The surface covered by this binder was mostly helical: a patch of leucines and alanines, bordered by polar and charged side chains and a few aromatic rings. It belonged to a Death-on-curing family protein from Verrucomicrobiota, possibly a single domain of it.

Here is the target sequence: MSEPIFLSFAEVQTLHVLSLQRYGGLHGIRDQGGVESAVEQPKNTFYYGGGDLFDVAAAYAFHIAQAQAFLDGNKRTGLAAALAFLERNNLVALYEWEELYRVMIEIAERRCGKEALAEIFRAAFPTGSGLLE

And here is the starting design, a 74-residue minibinder with four helices and a short tail: KLSDEEYLELMSELFNDPEYKKKLEEIKEADKKDPEELKKKEDEFYEFLKEKLKDKPGLWFVVTAAKQIFTMPR

The predicted pose of the binder on its target:
Amino acid sequence: MSEPIFLSFAEVQTLHVLSLQRYGGLHGIRDQGGVESAVEQPKNTFYYGGGDLFDVAAAYAFHIAQAQAFLDGNKRTGLAAALAFLERNNLVALYEWEELYRVMIEIAERRCGKEALAEIFRAAFPTGSGLLE
Amino acid sequence: KLSDEEYLELMSELFNDPEYKKKLEEIKEADKKDPEELKKKEDEFYEFLKEKLKDKPGLWFVVTAAKQIFTMPR
Repeated sequence: MSEPIFLSFAEVQTLHVLSLQRYGGLHGIRDQGGVESAVEQPKNTFYYGGGDLFDVAAAYAFHIAQAQAFLDGNKRTGLAAALAFLERNNLVALYEWEELYRVMIEIAERRCGKEALAEIFRAAFPTGSGLLE
Repeated sequence: KLSDEEYLELMSELFNDPEYKKKLEEIKEADKKDPEELKKKEDEFYEFLKEKLKDKPGLWFVVTAAKQIFTMPR
């Protein structure tokens, strides 16, 4: 069947650079292995974890933000990666930004799991939208 | 398909393009003024990216990336 169109390492890094160009912050990678893992873990969510596309998107946000692999912009980069993944897979919606950013803070501070973010994404679409045909 | 290395090299060329830098500054200036001007400058930026990258379809993710990043609150 069809498969998600995942993000590459270069694409995640491009999101990070764009974030810093627009909003400022320290450029650079704190942990190369952490960025690489954050790019790969969403694939495990899909292939081995039984996750739908919203679970995969939330995994991007979670692993990028929680790993703190960049010097700055980890929450913003993580959320942008989630949304870019969804858009690349034809899932575009409007969200309440305060809610999304609050959840990202909770994730970064280890008070919340990626499931909460996945449910926010999922709630923006009809039932079953995160499944590939 | 572009390798990560090739992708990042082409992104570096884009980011150093004087017109790219000018468009970013226009967005930052519009951001200080009003939301309608900001939206207009953002849309001009997305169209600039599409035109700049029209012959490089492997890089069209950059337009998606810019849209997602620039819609976020500070």

All the structures and binding effects I will describe came from prediction, and none from measurement. Each step made substitutions in the best binder so far, the baseline, and was compared with it.

We began with F15M, L24N and A66L, and the variant was predicted to bind more weakly. On the binder's first helix, Phe15 had covered the target's Val17, Leu18 and Gln21, whereas methionine reached only Val17. Asn24 still met the target's Gln21, and position 66 still only grazed its Leu18. Reduced coverage may have contributed, but the three effects could not be separated. We kept the starting design.

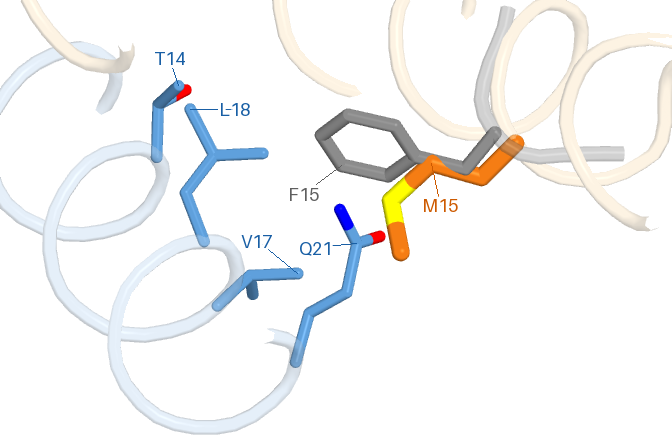
F15M is shown with the old side chain in gray, the new one in orange, and the target's Thr14, Val17, Leu18 and Gln21 in blue. Here and below, any dashes link polar atoms that lie close in one sampled model; the text counts only contacts that most of the models share.

Step two, F70M, left predicted binding about the same, and the baseline stood. At the end of the fourth helix, methionine lay against the target's Arg22 as phenylalanine had, although a backbone hydrogen bond to the target's Tyr23 disappeared. The ring itself seemed dispensable.

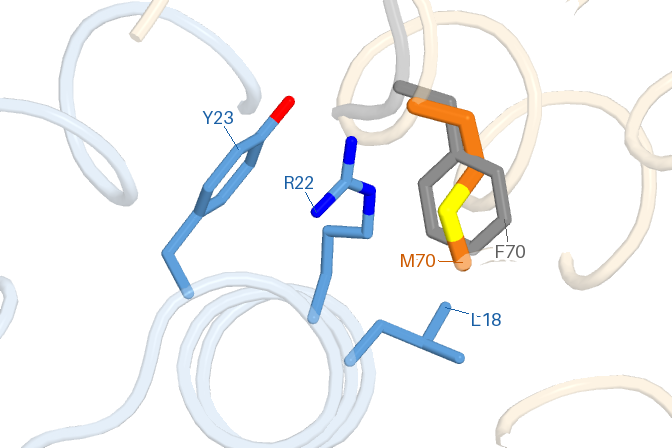
F70M is shown with the target's Leu18, Arg22 and Tyr23.

With A65E, in step three, the design was predicted to bind far more weakly and was dropped. Ala65, on the fourth helix, had rested against the target's Leu15. The variant could not be placed reliably, so we had no new contacts to read. Most likely this snug, nonpolar spot had no room for a longer side chain, particularly a charged one.

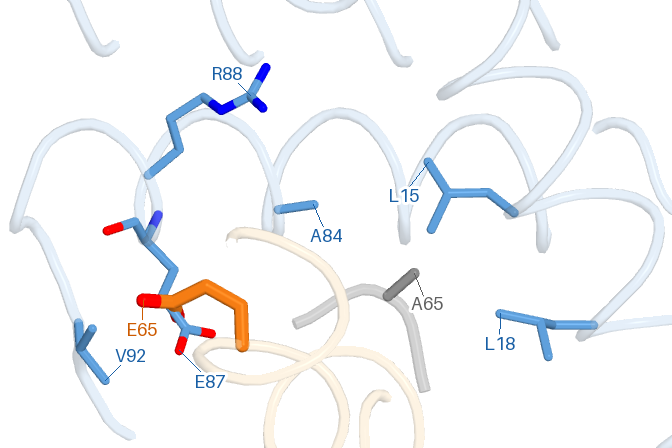
A65E is overlaid on the earlier design's pose, near the target's Leu15, Leu18, Ala84, Glu87, Arg88 and Val92.

Step four paired T64L with Q68I, giving a design predicted to bind more tightly. Like threonine before it, Leu64 touched the target's Ala84 and Glu87. Ile68 gave up glutamine's hydrogen bond to Glu87, but added the target's Ala80 to existing contacts with Leu83 and Ala84. Greasier side chains on this face of the fourth helix plausibly suited that nonpolar patch, though neither was tested alone. The pair became the baseline.

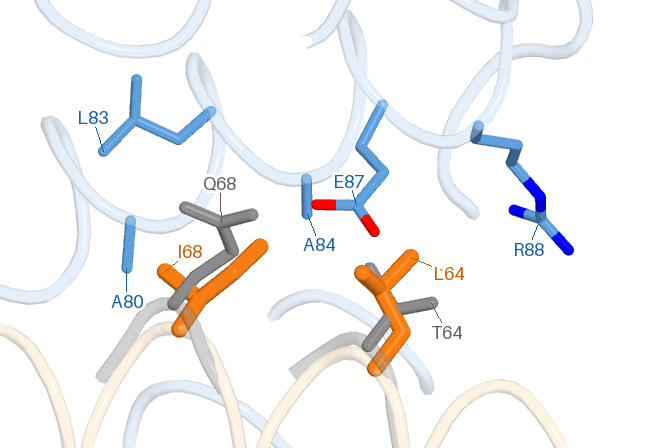
Q68I and T64L are shown with the target's Ala80, Leu83, Ala84, Glu87 and Arg88.

In step five, K39E was predicted to bind more tightly, and we carried it forward. Neither lysine nor glutamate at this third-helix position made steady contact with the target. Elsewhere, the binder's Asp4 gained contact with the target's Phe9 and recovered a hydrogen bond to the backbone of Ala10, lost in step four. The charge reversal may have acted indirectly, but the contacts did not tell us how.

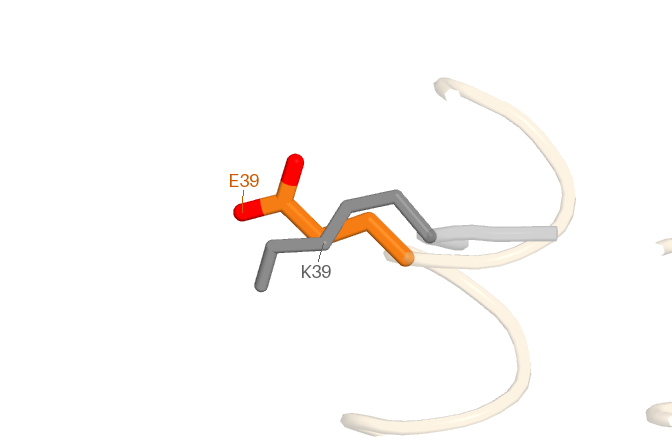
K39E is shown with no target residue close enough to be drawn.

Step six combined F15T, L38Y and M72F, with little change in predicted binding. Threonine largely abandoned the contacts of Phe15, while Tyr38 formed a hydrogen bond to the target's Arg22, which leucine had only brushed. In the tail, Phe72 kept the target's Leu79, Ala80 and Trp97, traded Arg76 for Leu83, and moved its backbone hydrogen bond from Tyr23 to Arg22. The salt bridge from the binder's Asp31 to Arg22 was lost. Gains and losses may have cancelled, and we retained the baseline.

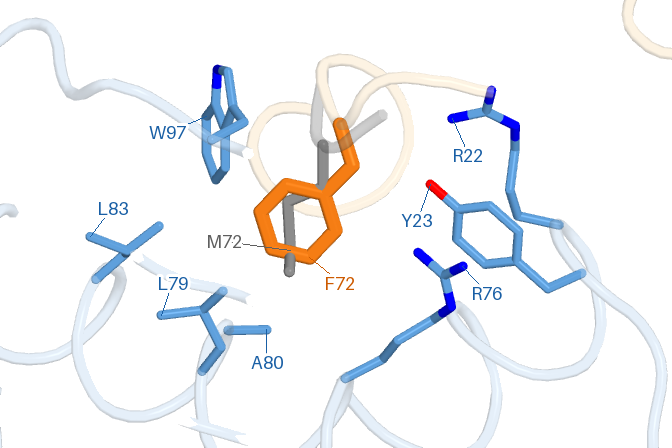
M72F is shown with the target's Arg22, Tyr23, Arg76, Leu79, Ala80, Leu83 and Trp97.

Next came D4R and Y20R, predicted together to bind far more weakly. Arg4 found a salt bridge with the target's Glu36 but lost both packing and hydrogen bonding at Ala10. That residue lay near the start of a target helix, where exposed backbone NH groups typically welcome a short acceptor such as aspartate. Arg20, on the binder's second helix, kept tyrosine's hydrogen bond to the target's Gln21 without its packing. Either loss could have mattered, and both substitutions were discarded.

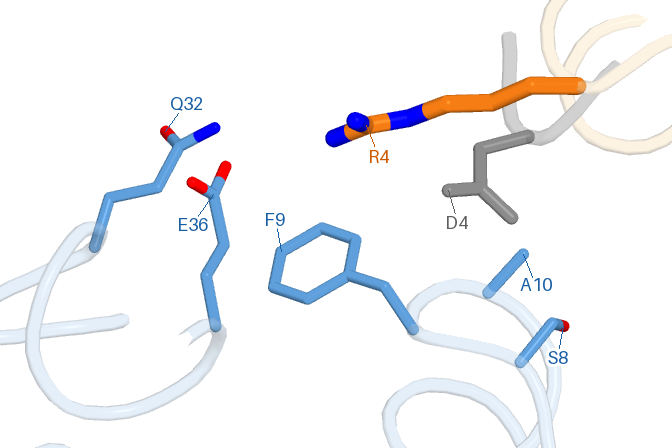
D4R is shown with the target's Ser8, Phe9, Ala10, Gln32 and Glu36.

For step eight, F61Y, predicted binding was essentially unchanged. The fourth-helix ring still sat among the target's Leu7, Glu11, Leu15 and Ala84, losing Arg88 and gaining a hydrogen bond to the backbone of Glu11. A new hydrogen bond may only repay the cost of taking a hydroxyl out of water. Phenylalanine stayed.

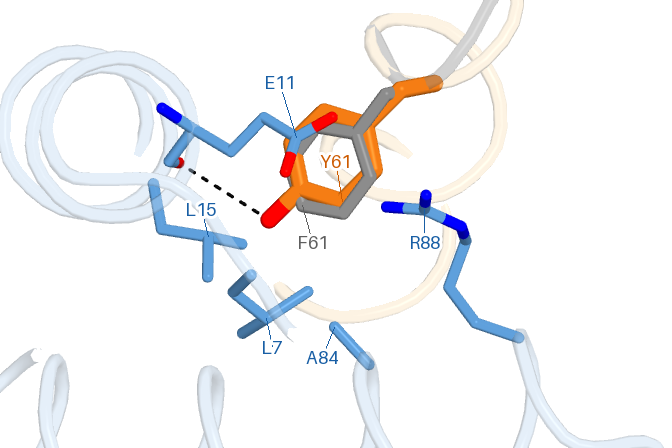
F61Y is shown with the target's Leu7, Glu11, Leu15, Ala84 and Arg88.

L24I, step nine, was predicted to bind about as well as the baseline and was not adopted. Leucine on the second helix had leaned on the target's Gln21, while isoleucine scarcely reached it, suggesting that this contact contributed little.

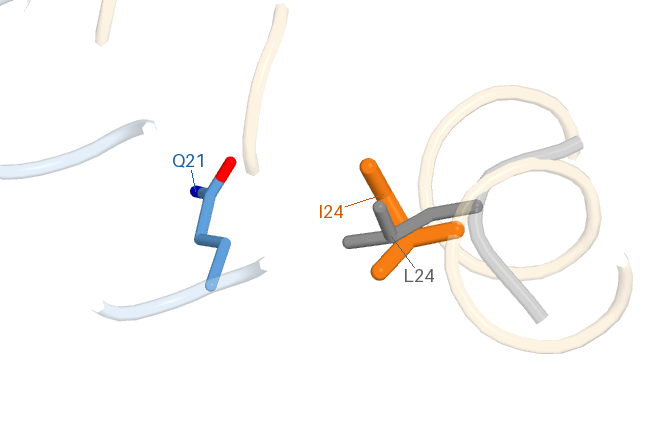
L24I is shown with the target's Gln21.

Step ten was I69F, predicted to bind more weakly. Ile69, on the fourth helix, had nestled among the target's Leu15, Leu18, Ser19 and Ala80. Phenylalanine kept all of these and added packing against Tyr23, but its backbone hydrogen bond switched from Tyr23 to Arg22. The binder's Phe15 and Ile27 also lost contacts. I would infer that the bulkier ring pushed the binder out of its preferred seating. We kept isoleucine.

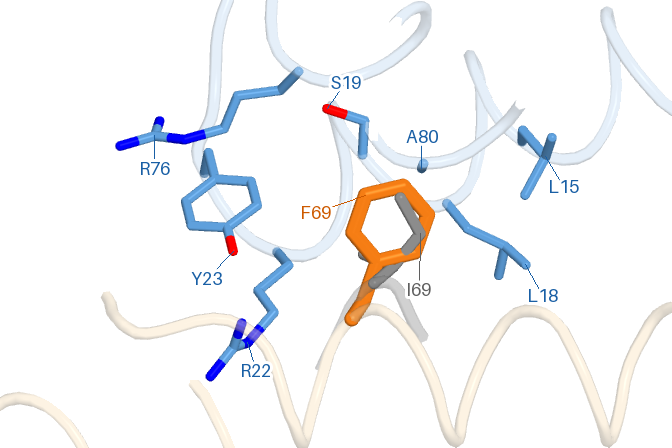
I69F is shown with the target's Leu15, Leu18, Ser19, Arg22, Tyr23, Arg76 and Ala80.

Step eleven brought together D4I, A65M and I69W. This design was predicted to bind far more weakly, and we set it aside. No dependable binding arrangement emerged. Isoleucine could not supply aspartate's side-chain hydrogen bond, while methionine and tryptophan enlarged two residues that both faced the target's Leu15. Crowding would agree with steps three and ten, though no single culprit was established.

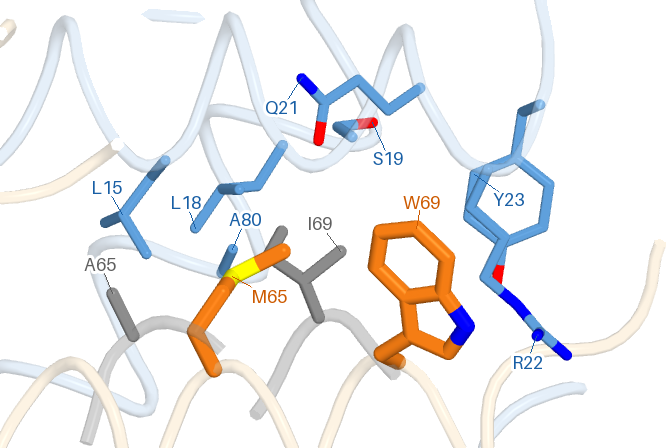
I69W and A65M are shown with the target's Leu15, Leu18, Ser19, Gln21, Arg22, Tyr23 and Ala80.

With T71R, in step twelve, predicted binding held level, and the baseline remained. Threonine, at the tip of the fourth helix, had hardly touched the target's Trp97. Arginine lay against that ring and formed a salt bridge with the target's Glu87. Such bridges often yield little when water competes for both charges.

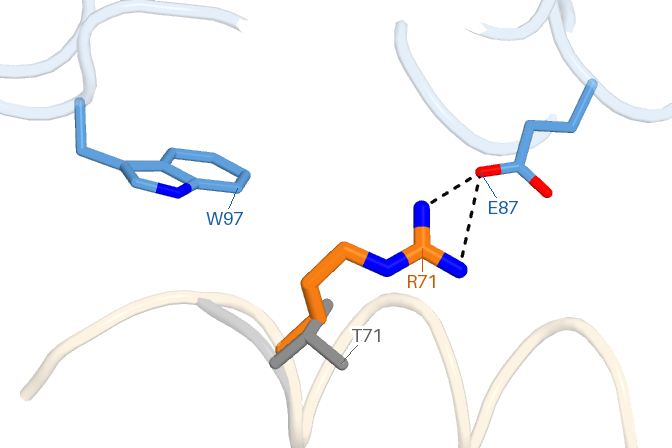
T71R is shown with the target's Glu87 and Trp97.

In step thirteen, D4F with L24Q was predicted to bind far more weakly and was rejected. Phe4 still touched the target's Phe9 and Ala10 but had no hydrogen bond to the Ala10 backbone, and Gln24 made only glancing contact with the target's Gln21. Other first-helix contacts shifted too. Since loosening position 24 had been tolerated in step nine, position 4 was the likelier cause, though unproven.

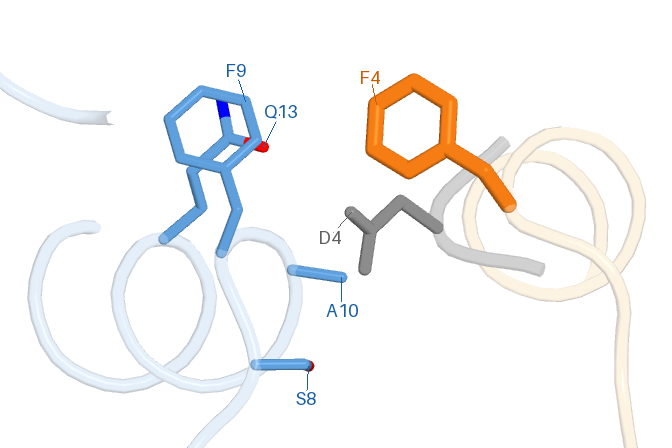
D4F is shown with the target's Ser8, Phe9, Ala10 and Gln13.

Step fourteen made Y7L and K28E, and the pair was predicted to bind more weakly. On the first helix, Leu7 preserved tyrosine's contacts with the target's Ala10 and Glu11, though with a smaller surface. On the second, Glu28 lost lysine's hydrogen bond to the backbone of the target's Gln21, as a carboxylate cannot donate to a carbonyl. We could not apportion the effect, and kept neither.

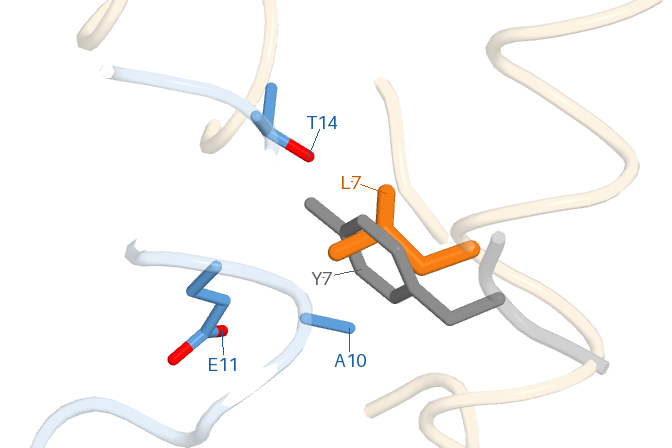
Y7L is shown with the target's Ala10, Glu11 and Thr14.

F15Y, Y46F and T71R made up step fifteen; this design was predicted to bind more tightly and became the baseline. Tyr15 retained the target's Val17 and Gln21 but released Leu18. Position 46, on the third helix, had no steady target contact before or after, and this time Arg71 had none either. Even the hydrogen bond from the binder's Lys28 vanished. The contacts did not explain the gain. T71R alone had been neutral, hinting at the other substitutions or the combination.

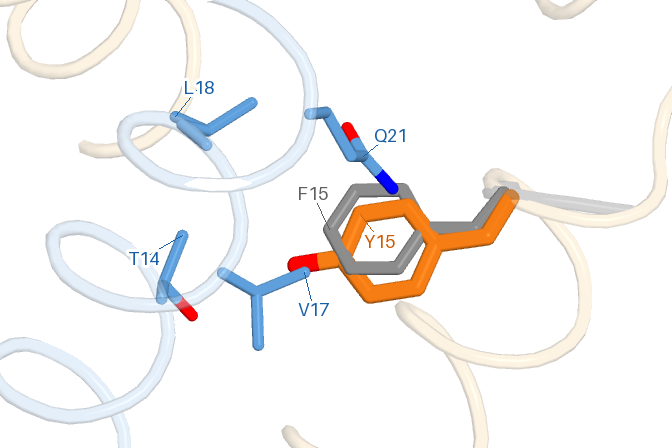
F15Y is shown with the target's Thr14, Val17, Leu18 and Gln21.

Step sixteen, D4N, made no appreciable difference to predicted binding, so aspartate stayed. Asparagine reproduced the packing against the target's Phe9 and Ala10 and the hydrogen bond to the Ala10 backbone. Because this substitution stood alone, it suggested that a short, polar shape mattered more here than negative charge.

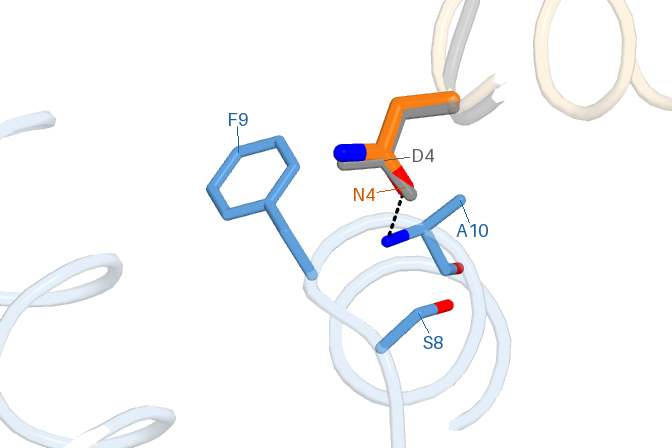
D4N is shown with the target's Ser8, Phe9 and Ala10.

In step seventeen, D4E and Y15L gave a design predicted to bind more weakly, and the baseline held. Glutamate kept the charge but, being one carbon longer, lost the hydrogen bond to the target's Ala10 and the contact with Phe9. Leu15 only skimmed the target's Val17 and Gln21, which tyrosine had covered. Either change might have been responsible.

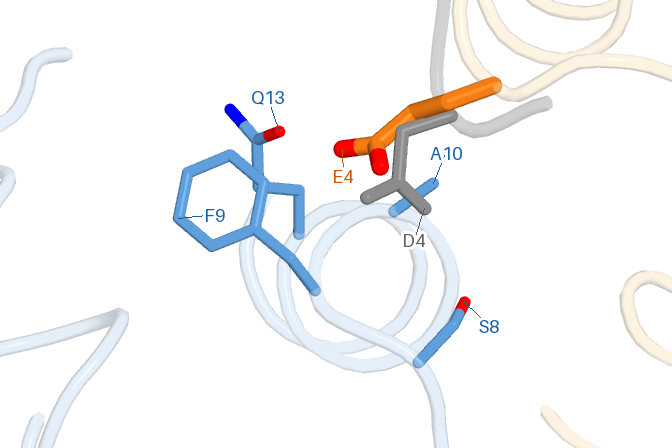
D4E is shown with the target's Ser8, Phe9, Ala10 and Gln13.

The best design overall was therefore the one from step fifteen, carrying F15Y, K39E, Y46F, T64L, Q68I and T71R. It had a confidently modelled interface and was predicted to bind far more tightly than the starting design.

Here is its sequence: KLSDEEYLELMSELYNDPEYKKKLEEIKEADKKDPEELEKKEDEFFEFLKEKLKDKPGLWFVVLAAKIIFRMPR

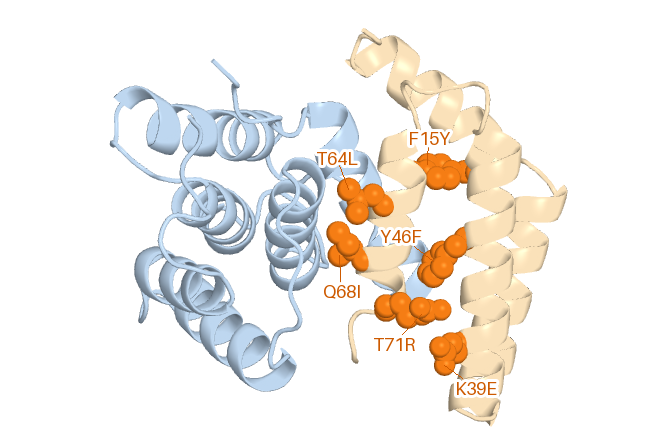
The whole final complex is shown with the target in pale blue, the binder in pale orange, and side chains that differ from the start as orange spheres.

So what did this target want? The predictions favored a closely fitted, nonpolar fourth helix against the target's Leu15, Leu18, Ala80, Leu83 and Ala84. On the binder, that meant an aromatic ring at 61, leucine at 64 together with isoleucine at 68, a small alanine at 65, and isoleucine at 69. Beyond that helix, the binder's Met72 and Pro73 covered the target's Trp97.

On the first helix, the predictions favored aspartate or asparagine at 4, beside the backbone of the target's Ala10. The best design also kept rings at 7 and 15, although neither was tested alone and threonine at 15 was tolerated in one combination. The binder's Tyr20 and Asp31 supplied polar partners for the target's Gln21 and Arg22, and glutamate at 39 was favored for reasons the contacts left open. Positions 24, 70 and 71 allowed some freedom.

The things to avoid, by these predictions, were charge or bulk at 65, large rings at 69, and probably long or greasy side chains at 4. An extra hydrogen bond or salt bridge was not, by itself, a reason to expect tighter binding.